Student: The target is a DUF1902 domain-containing protein, possibly just one domain of it, with this sequence: MERLVNIHIEKLSEGLYLATSEEVPGLVAQGRTVAEAVEIARDVIRKLLEAREERQNTAVKFLPLPNSFDYSLIIGS

The binder is a nanobody, numbered sequentially rather than by an antibody scheme, and it starts as: QVQLVESGGGSVQAGGSLRLSCAASGSTVSDLIMAWFRQAPGKGREGVAVIFAKTFYADAVKGRFTISQDNAKNTLYLQMNSLKPEDTAMYYCAARDRSLRGVAFNDEDFWDYWGQGTQVTVSS

Predicted complex (target, then binder):
Amino acid sequence: MERLVNIHIEKLSEGLYLATSEEVPGLVAQGRTVAEAVEIARDVIRKLLEAREERQNTAVKFLPLPNSFDYSLIIGS
Amino acid sequence: QVQLVESGGGSVQAGGSLRLSCAASGSTVSDLIMAWFRQAPGKGREGVAVIFAKTFYADAVKGRFTISQDNAKNTLYLQMNSLKPEDTAMYYCAARDRSLRGVAFNDEDFWDYWGQGTQVTVSS
Repeated sequence: MERLVNIHIEKLSEGLYLATSEEVPGLVAQGRTVAEAVEIARDVIRKLLEAREERQNTAVKFLPLPNSFDYSLIIGS
Repeated sequence: QVQLVESGGGSVQAGGSLRLSCAASGSTVSDLIMAWFRQAPGKGREGVAVIFAKTFYADAVKGRFTISQDNAKNTLYLQMNSLKPEDTAMYYCAARDRSLRGVAFNDEDFWDYWGQGTQVTVSS
């Protein structure tokens, strides 16, 4: 089942992108593009969920996926 | 094999300062994501600070602790100022391969390499 997490993206002075999240405390991911930073963040969150579901102790705050919404797609070359 | 050795712990009065060091071998610190954790008596290990693209801190230590690294000495540091009795804990250096490019810094399961710890005791 798909769930939503908000990701905050910051462009660093080195030209890299940093992904963090208020819904996933402690998440820090870095990529050469926004898409890469988001993918690394997704992988960290998956790993957190797998470990914490095993322990039945999760701090990740999910939002429900609406039936209808606009979605911004980042396209790289 | 990455090895981490902490030093600089000790006893200090409240309001004092200490600087912890973590000497790395088997890899360069520039190839690692590095962090400090602490474990108070009867508690689990909690993340204190991480250095990656930026520095991040637990709320309890913001403004008082500074994480840094010296690539030439292959060493991670934690400068701890304005120490409080609540800071009393065993402090651990932790690392993860930088090529993985992501952590949950509060979660000890993300960290692959650990030191043995150095004790910090803050008396009132």

Where does it sit?

Tutor: Its CDR2 and CDR3 loops meet a site made of target strands, including Val28 to Gly31, the loop around Gly26, and a helical face bearing Ile40, Val44 and Leu48. All structures and binding outcomes here are computed, and none is measured.

Student: What does p.Val103Trp, in CDR3, do?

Tutor: Expected binding is about the same, so the starting nanobody remains the working design. Both residues form a backbone hydrogen bond with target Val28. Tryptophan also leans against that valine, while binder Lys54 loses target Leu12, with no net benefit.

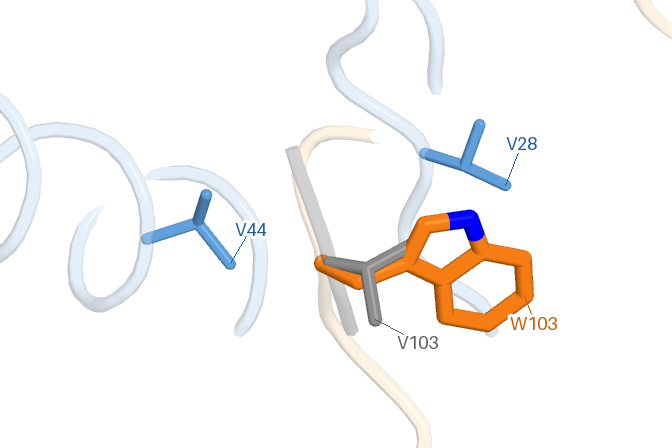
The p.Val103Trp edit near target Val28 and Val44, with the old side chain gray, the new one orange and target residues blue. The close-ups each come from a single predicted structure, whose polar contacts are dashed; the discussion ignores those that don't recur across predictions.

Student: And p.Ala104Met, next door?

Tutor: This mutant is expected to be a stronger binder and becomes the working design. Alanine reaches only target Leu48, whereas methionine also contacts target Val24, Gly26, Leu27 and Val44. Its long, flexible side chain probably fills a hydrophobic hollow between loop, strand and helix.

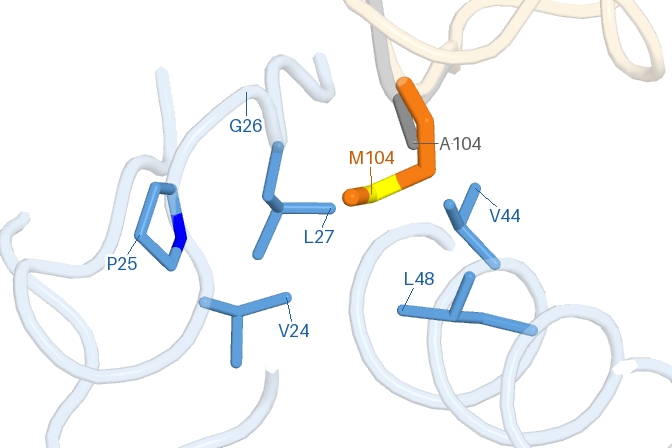
The p.Ala104Met edit among target Val24, Gly26, Leu27, Val44 and Leu48.

Student: What about p.Gly102His/p.Val103Asn/p.Phe105Gly/p.Phe110Leu, all in CDR3?

Tutor: A far weaker binder is expected, so we drop it. No reliable complex emerges, leaving no new contacts to inspect. The edits replace a glycine lying close to the target, residues bonded to its backbone at Val28 and Gly26, and a ring resting on its helix. None can be blamed individually.

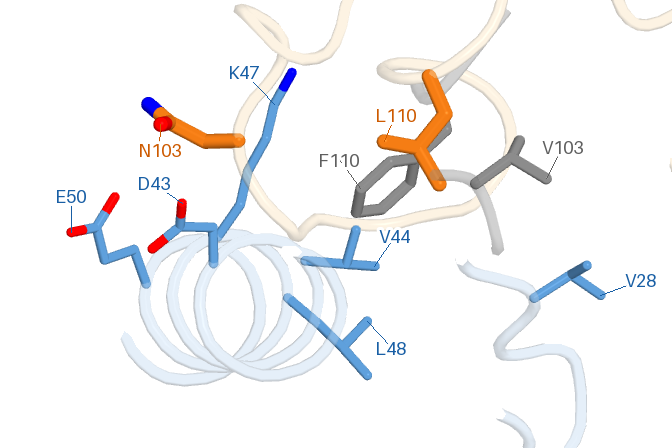
The p.Phe110Leu and p.Val103Asn edits laid onto the earlier design's pose, near target Val28, Val44, Lys47 and Leu48.

Student: How does p.Arg101Gly fare?

Tutor: Predicted binding hardly changes, and arginine stays. Glycine keeps the backbone hydrogen bond to target Gln30. It gives up a salt bridge with target Glu36 and contact with Ile40, but also escapes the positive charge of target Arg32, so the effects may cancel.

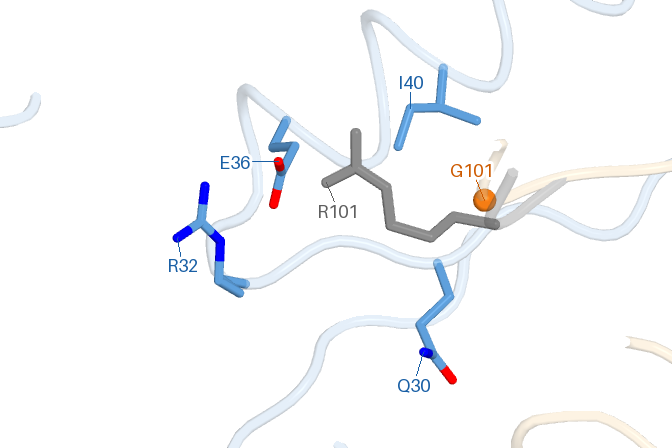
The p.Arg101Gly edit beside target Gln30, Arg32, Glu36 and Ile40.

Student: And p.Phe105Arg?

Tutor: We expect a stronger binder, and this becomes the working design. Like phenylalanine, arginine lies against target Gly26 and hydrogen-bonds to it through the backbone. It additionally reaches target Val28, perhaps with its hydrocarbon stem, though that may not be the whole explanation.

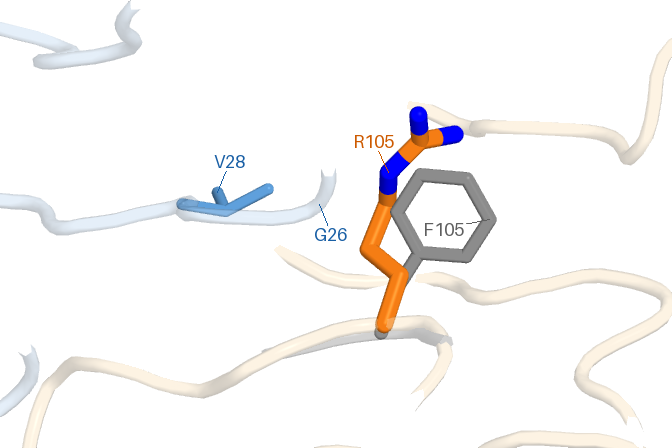
The p.Phe105Arg edit beside target Gly26 and Val28.

Student: What happens with p.Met104Phe?

Tutor: It is expected to be a much weaker binder, so methionine stays. The ring retains target Val24, Gly26, Leu27 and Leu48 but loses Val44, and binder Arg105 loses target Val28. Both side chains are hydrophobic, so shape is the likely problem: a rigid ring cannot bend into the hollow as methionine can.

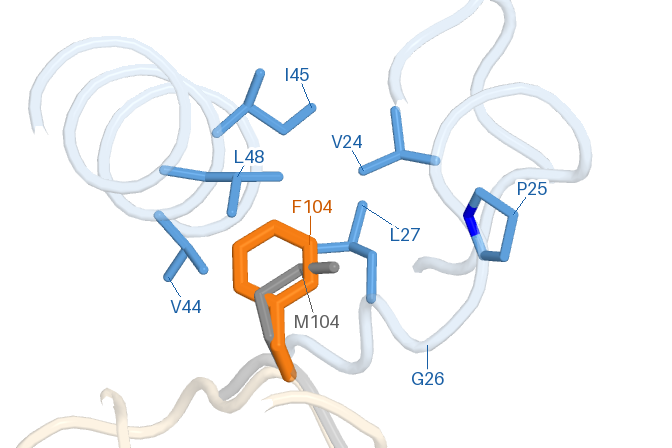
The p.Met104Phe edit among target Val24, Gly26, Leu27, Val44 and Leu48.

Student: And p.Arg105Leu/p.Asp107Tyr?

Tutor: The prediction is a much weaker binder, and neither edit is kept. Leucine holds on to target Gly26 but misses Val28. Tyrosine trades aspartate's salt bridges with target Arg52 and Arg55 for contact with Leu48, Ala51 and Arg55. Losing those charge pairs could be costly, but the edits are not separated.

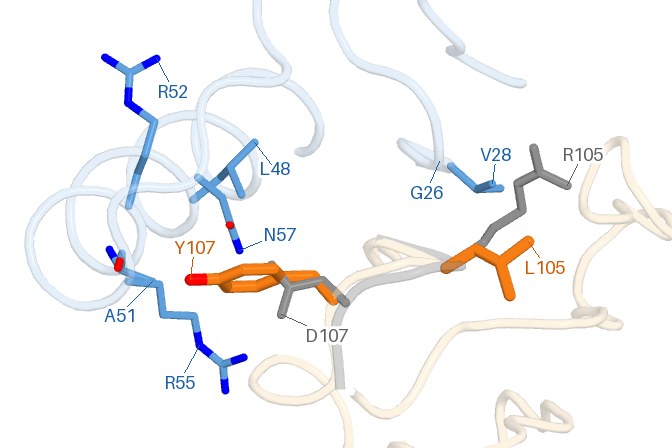
The p.Asp107Tyr and p.Arg105Leu edits near target Gly26, Val28, Leu48, Arg52 and Arg55.

Student: What about p.Arg96Glu/p.Arg101Leu in CDR3?

Tutor: This one is expected to be a weaker binder and is set aside. The old arginines sit near positive target residues, Lys47 and Arg32 respectively. Glutamate finds no lasting partner, while leucine keeps the backbone bond to target Gln30 and touches Gln30 and Ile40. Removing repulsion sounds helpful, and these contacts don't explain the decline.

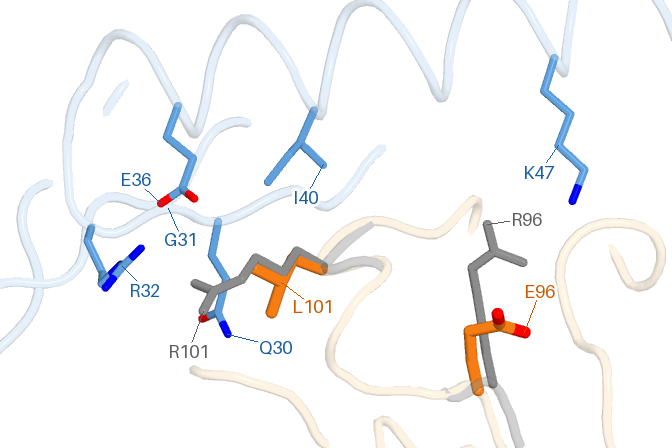
The p.Arg101Leu and p.Arg96Glu edits near target Gln30, Arg32, Ile40 and Lys47.

Student: And p.Phe52Met/p.Phe56Pro/p.Arg96Tyr/p.Gly102Leu?

Tutor: Expect a far weaker binder, with no trustworthy placement on the target. The working design stands. Its CDR2 rings, Phe52 and Phe56, together cover target Leu18, Val28 and Gln30. Removing them might strip that cover, and proline could distort the backbone, but the CDR3 edits may matter too.

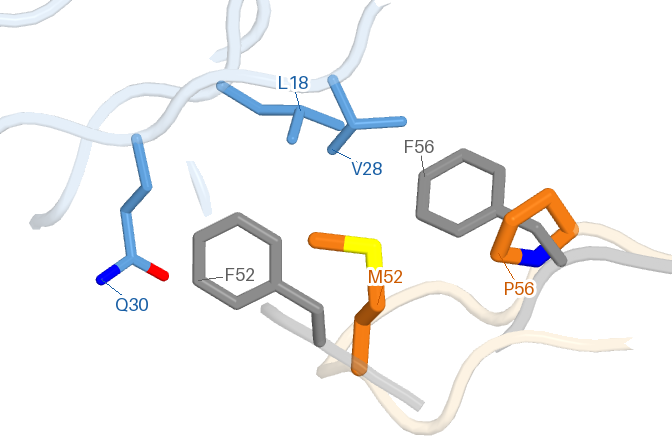
The p.Phe52Met and p.Phe56Pro edits laid onto the earlier design's pose, near target Leu18, Val28 and Gln30.

Student: What comes of p.Lys54Met/p.Met104Val?

Tutor: Again a far weaker binder is expected, without a dependable pose, and we discard it. Methionine cannot reproduce the salt bridge from CDR2 Lys54 to target Glu10, and short, branched valine probably cannot span the hollow that binder Met104 fills. Either loss could contribute.

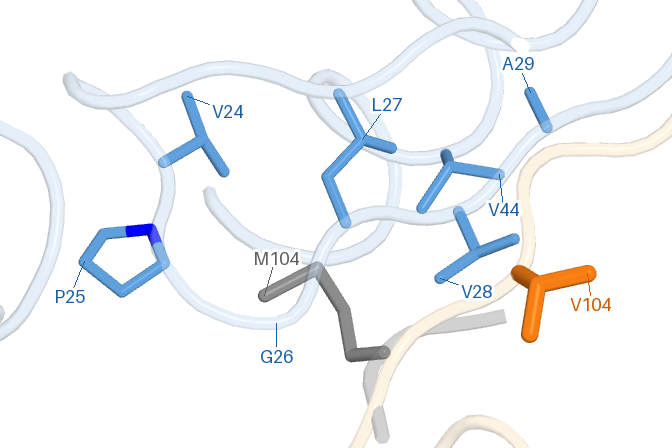
The p.Met104Val edit laid onto the earlier design's pose, near target Val24, Gly26, Leu27 and Val44.

Student: And p.Phe52Gly/p.Arg101Gly/p.Gly102Ser/p.Met104Phe?

Tutor: This mutant is expected to be a much weaker binder, so nothing carries forward. Its position on the target is too uncertain to give contacts. It includes phenylalanine at 104, already unfavorable alone, and removes the CDR2 ring covering target Val28 and Gln30, so it says little about the remaining edits.

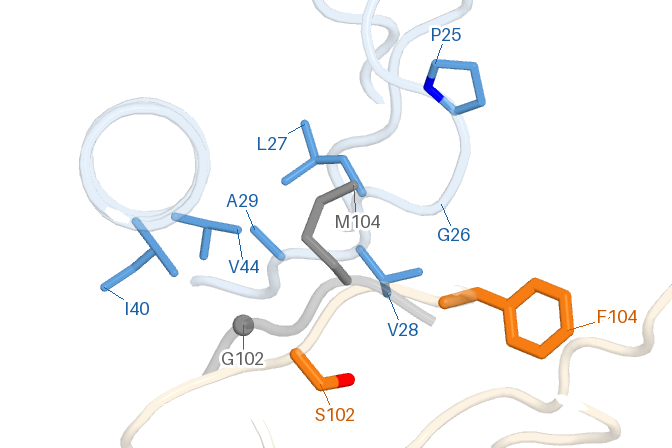
The p.Met104Phe and p.Gly102Ser edits laid onto the earlier design's pose, near target Gly26, Leu27, Ala29, Ile40 and Val44.

Student: How about p.Arg105Trp/p.Asp109Ser?

Tutor: A stronger binder is expected, and both edits enter the working design. Tryptophan keeps the backbone bond and contact with target Gly26 but loses Val28. Serine gives up the salt bridge to target Arg55, only grazing it and Ala51. A broad ring may lie well over glycine, but the contacts don't account for the gain, and neither edit is isolated.

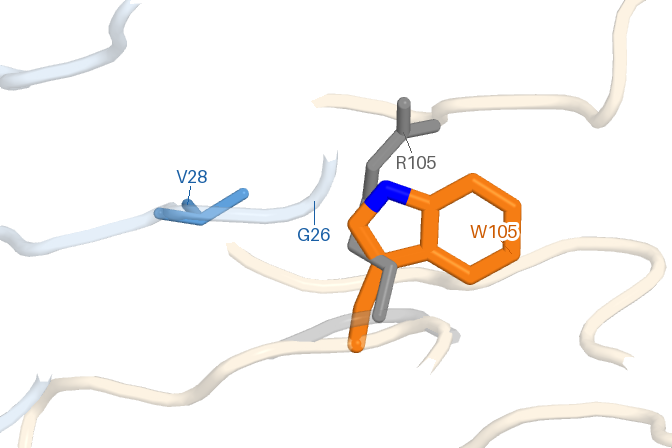
The p.Arg105Trp edit beside target Gly26 and Val28.

Student: And p.Phe56Leu/p.Gly102Trp?

Tutor: We expect a weaker binder and keep neither. Leucine loses phenylalanine's contact with target Thr20 and only brushes Val28. Tryptophan presses against target Ala29, Ile40 and Val44, which glycine merely skims, while binder Met104 and Phe110 lose target Val44. The bulk may push its neighbors away, though the CDR2 edit could also contribute.

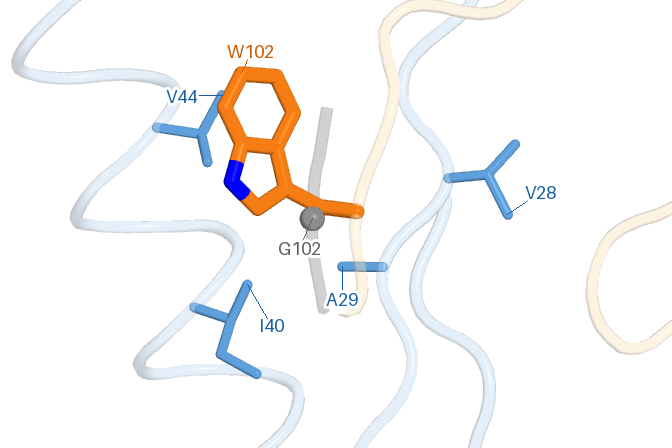
The p.Gly102Trp edit among target Val28, Ala29, Ile40 and Val44.

Student: What about p.Lys54Asn/p.Arg101Met/p.Gly102Val/p.Asp107Glu?

Tutor: That is expected to be a far weaker binder, and the working design is unchanged. Salt bridges to target Glu10, Glu36 and Arg55 disappear at binder positions 54, 101 and 107 respectively. Valine contacts target Ala29, Ile40 and Val44, while binder Phe110 loses its hold on the helix. Lost charge pairing and crowding are both plausible causes.

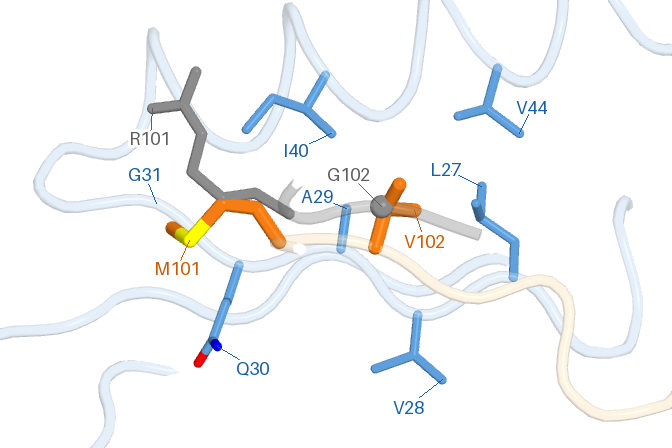
The p.Arg101Met and p.Gly102Val edits near target Ala29, Gln30, Ile40 and Val44.

Student: And p.Leu100Asp/p.Asp107Gln/p.Glu108Ala/p.Ser109Asp, in CDR3?

Tutor: This mutant is expected to be a stronger binder and takes over as the working design. Gln107 exchanges a salt bridge with target Arg55 for a hydrogen bond to target Arg52, with which the restored Asp109 forms a salt bridge. Binder Asp100 and Ala108 make no persistent contact. Elsewhere, binder Phe52 gains target Leu18 and Ala29, and binder Trp105 gains target Val28. Polar partners for the arginine may help, but the credit belongs to the set.

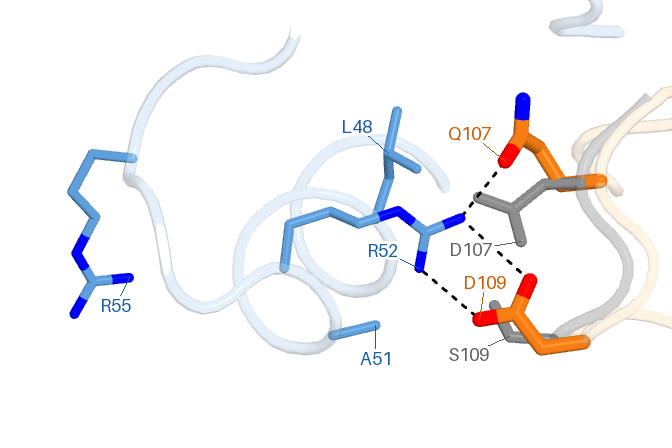
The p.Ser109Asp and p.Asp107Gln edits near target Leu48, Ala51, Arg52 and Arg55.

Student: What does p.Val103Leu do?

Tutor: Binding is expected to be essentially level, so valine stays. Leucine preserves the backbone bond with target Val28 and adds side-chain contact with it. As with tryptophan, extra bulk brings no advantage, suggesting this position works mainly through its backbone.

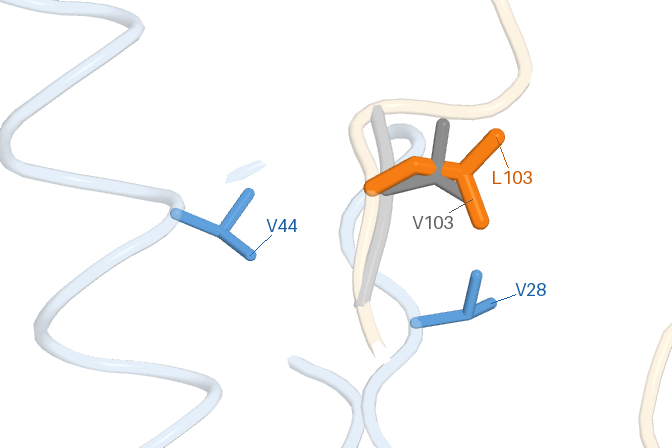
The p.Val103Leu edit near target Val28 and Val44.

Student: And p.Gly102Ser alone?

Tutor: It is expected to be a weaker binder, so glycine remains. Serine touches target Ala29, but binder Phe52 loses target Leu18 and Ala29, and binder Trp105 loses target Val28. Even a small side chain seems to disturb how the nanobody sits.

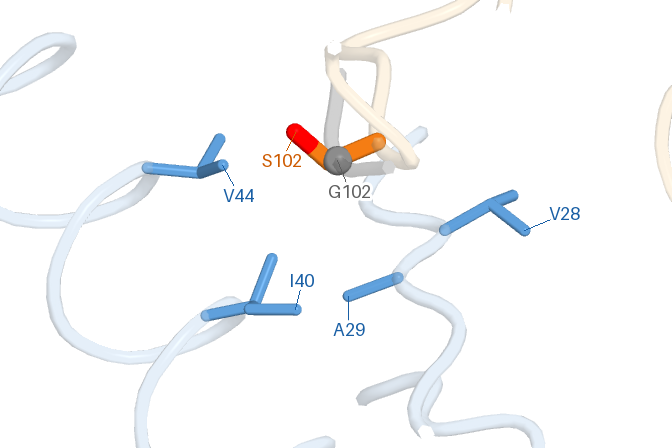
The p.Gly102Ser edit among target Val28, Ala29, Ile40 and Val44.

Student: What about p.Gly102Asp?

Tutor: A far weaker binder is expected, and we reject it. Aspartate contacts target Ala29, Ile40 and Val44, with the same losses at binder Phe52 and Trp105. It probably adds the cost of burying a charge among hydrophobic residues to that of crowding.

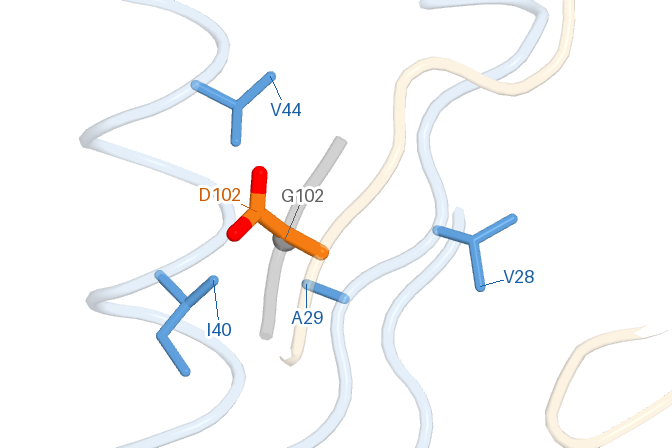
The p.Gly102Asp edit among target Val28, Ala29, Ile40 and Val44.

Student: Which design comes out best overall?

Tutor: The working design, carrying p.Leu100Asp/p.Ala104Met/p.Phe105Trp/p.Asp107Gln/p.Glu108Ala relative to the start. It is expected to be a far stronger binder than the original, and its interface is predicted with confidence.

Its sequence is: QVQLVESGGGSVQAGGSLRLSCAASGSTVSDLIMAWFRQAPGKGREGVAVIFAKTFYADAVKGRFTISQDNAKNTLYLQMNSLKPEDTAMYYCAARDRSDRGVMWNQADFWDYWGQGTQVTVSS

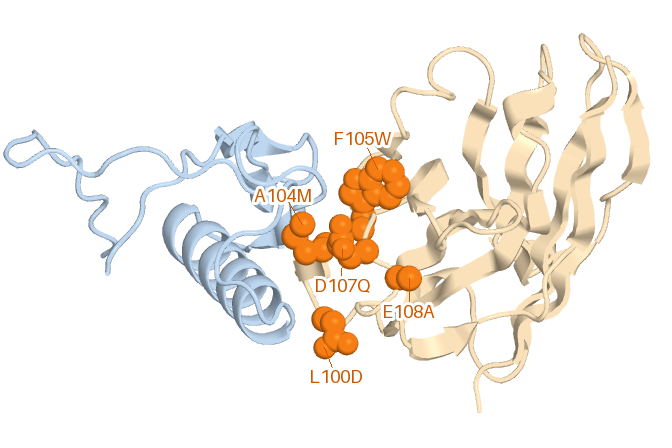
The whole final complex, with the target pale blue, the binder pale orange and side chains that differ from the start as orange spheres.

Student: So what does this target want from a binder?

Tutor: The predictions favor a CDR3 whose backbone at 101, 103 and 105 pairs with target Gln30, Val28 and Gly26. Along that stretch, they favor glycine at 102 and flexible, hydrophobic methionine at 104. The side chains at 101 and 103 tolerate some change. At 105, arginine improves on phenylalanine, and tryptophan features in the best design.

That design also has binder Phe52 and Phe56 covering the target's strands, Phe110 against its helix, Lys54 paired with target Glu10, and polar Gln107 and acidic Asp109 facing target Arg52. These positions change only alongside others, so their individual worth is less certain.

The predictions disfavor adding a side chain at 102, particularly aspartate, and putting phenylalanine at 104. In both places, fitting the available space appears to matter more than simply touching the target.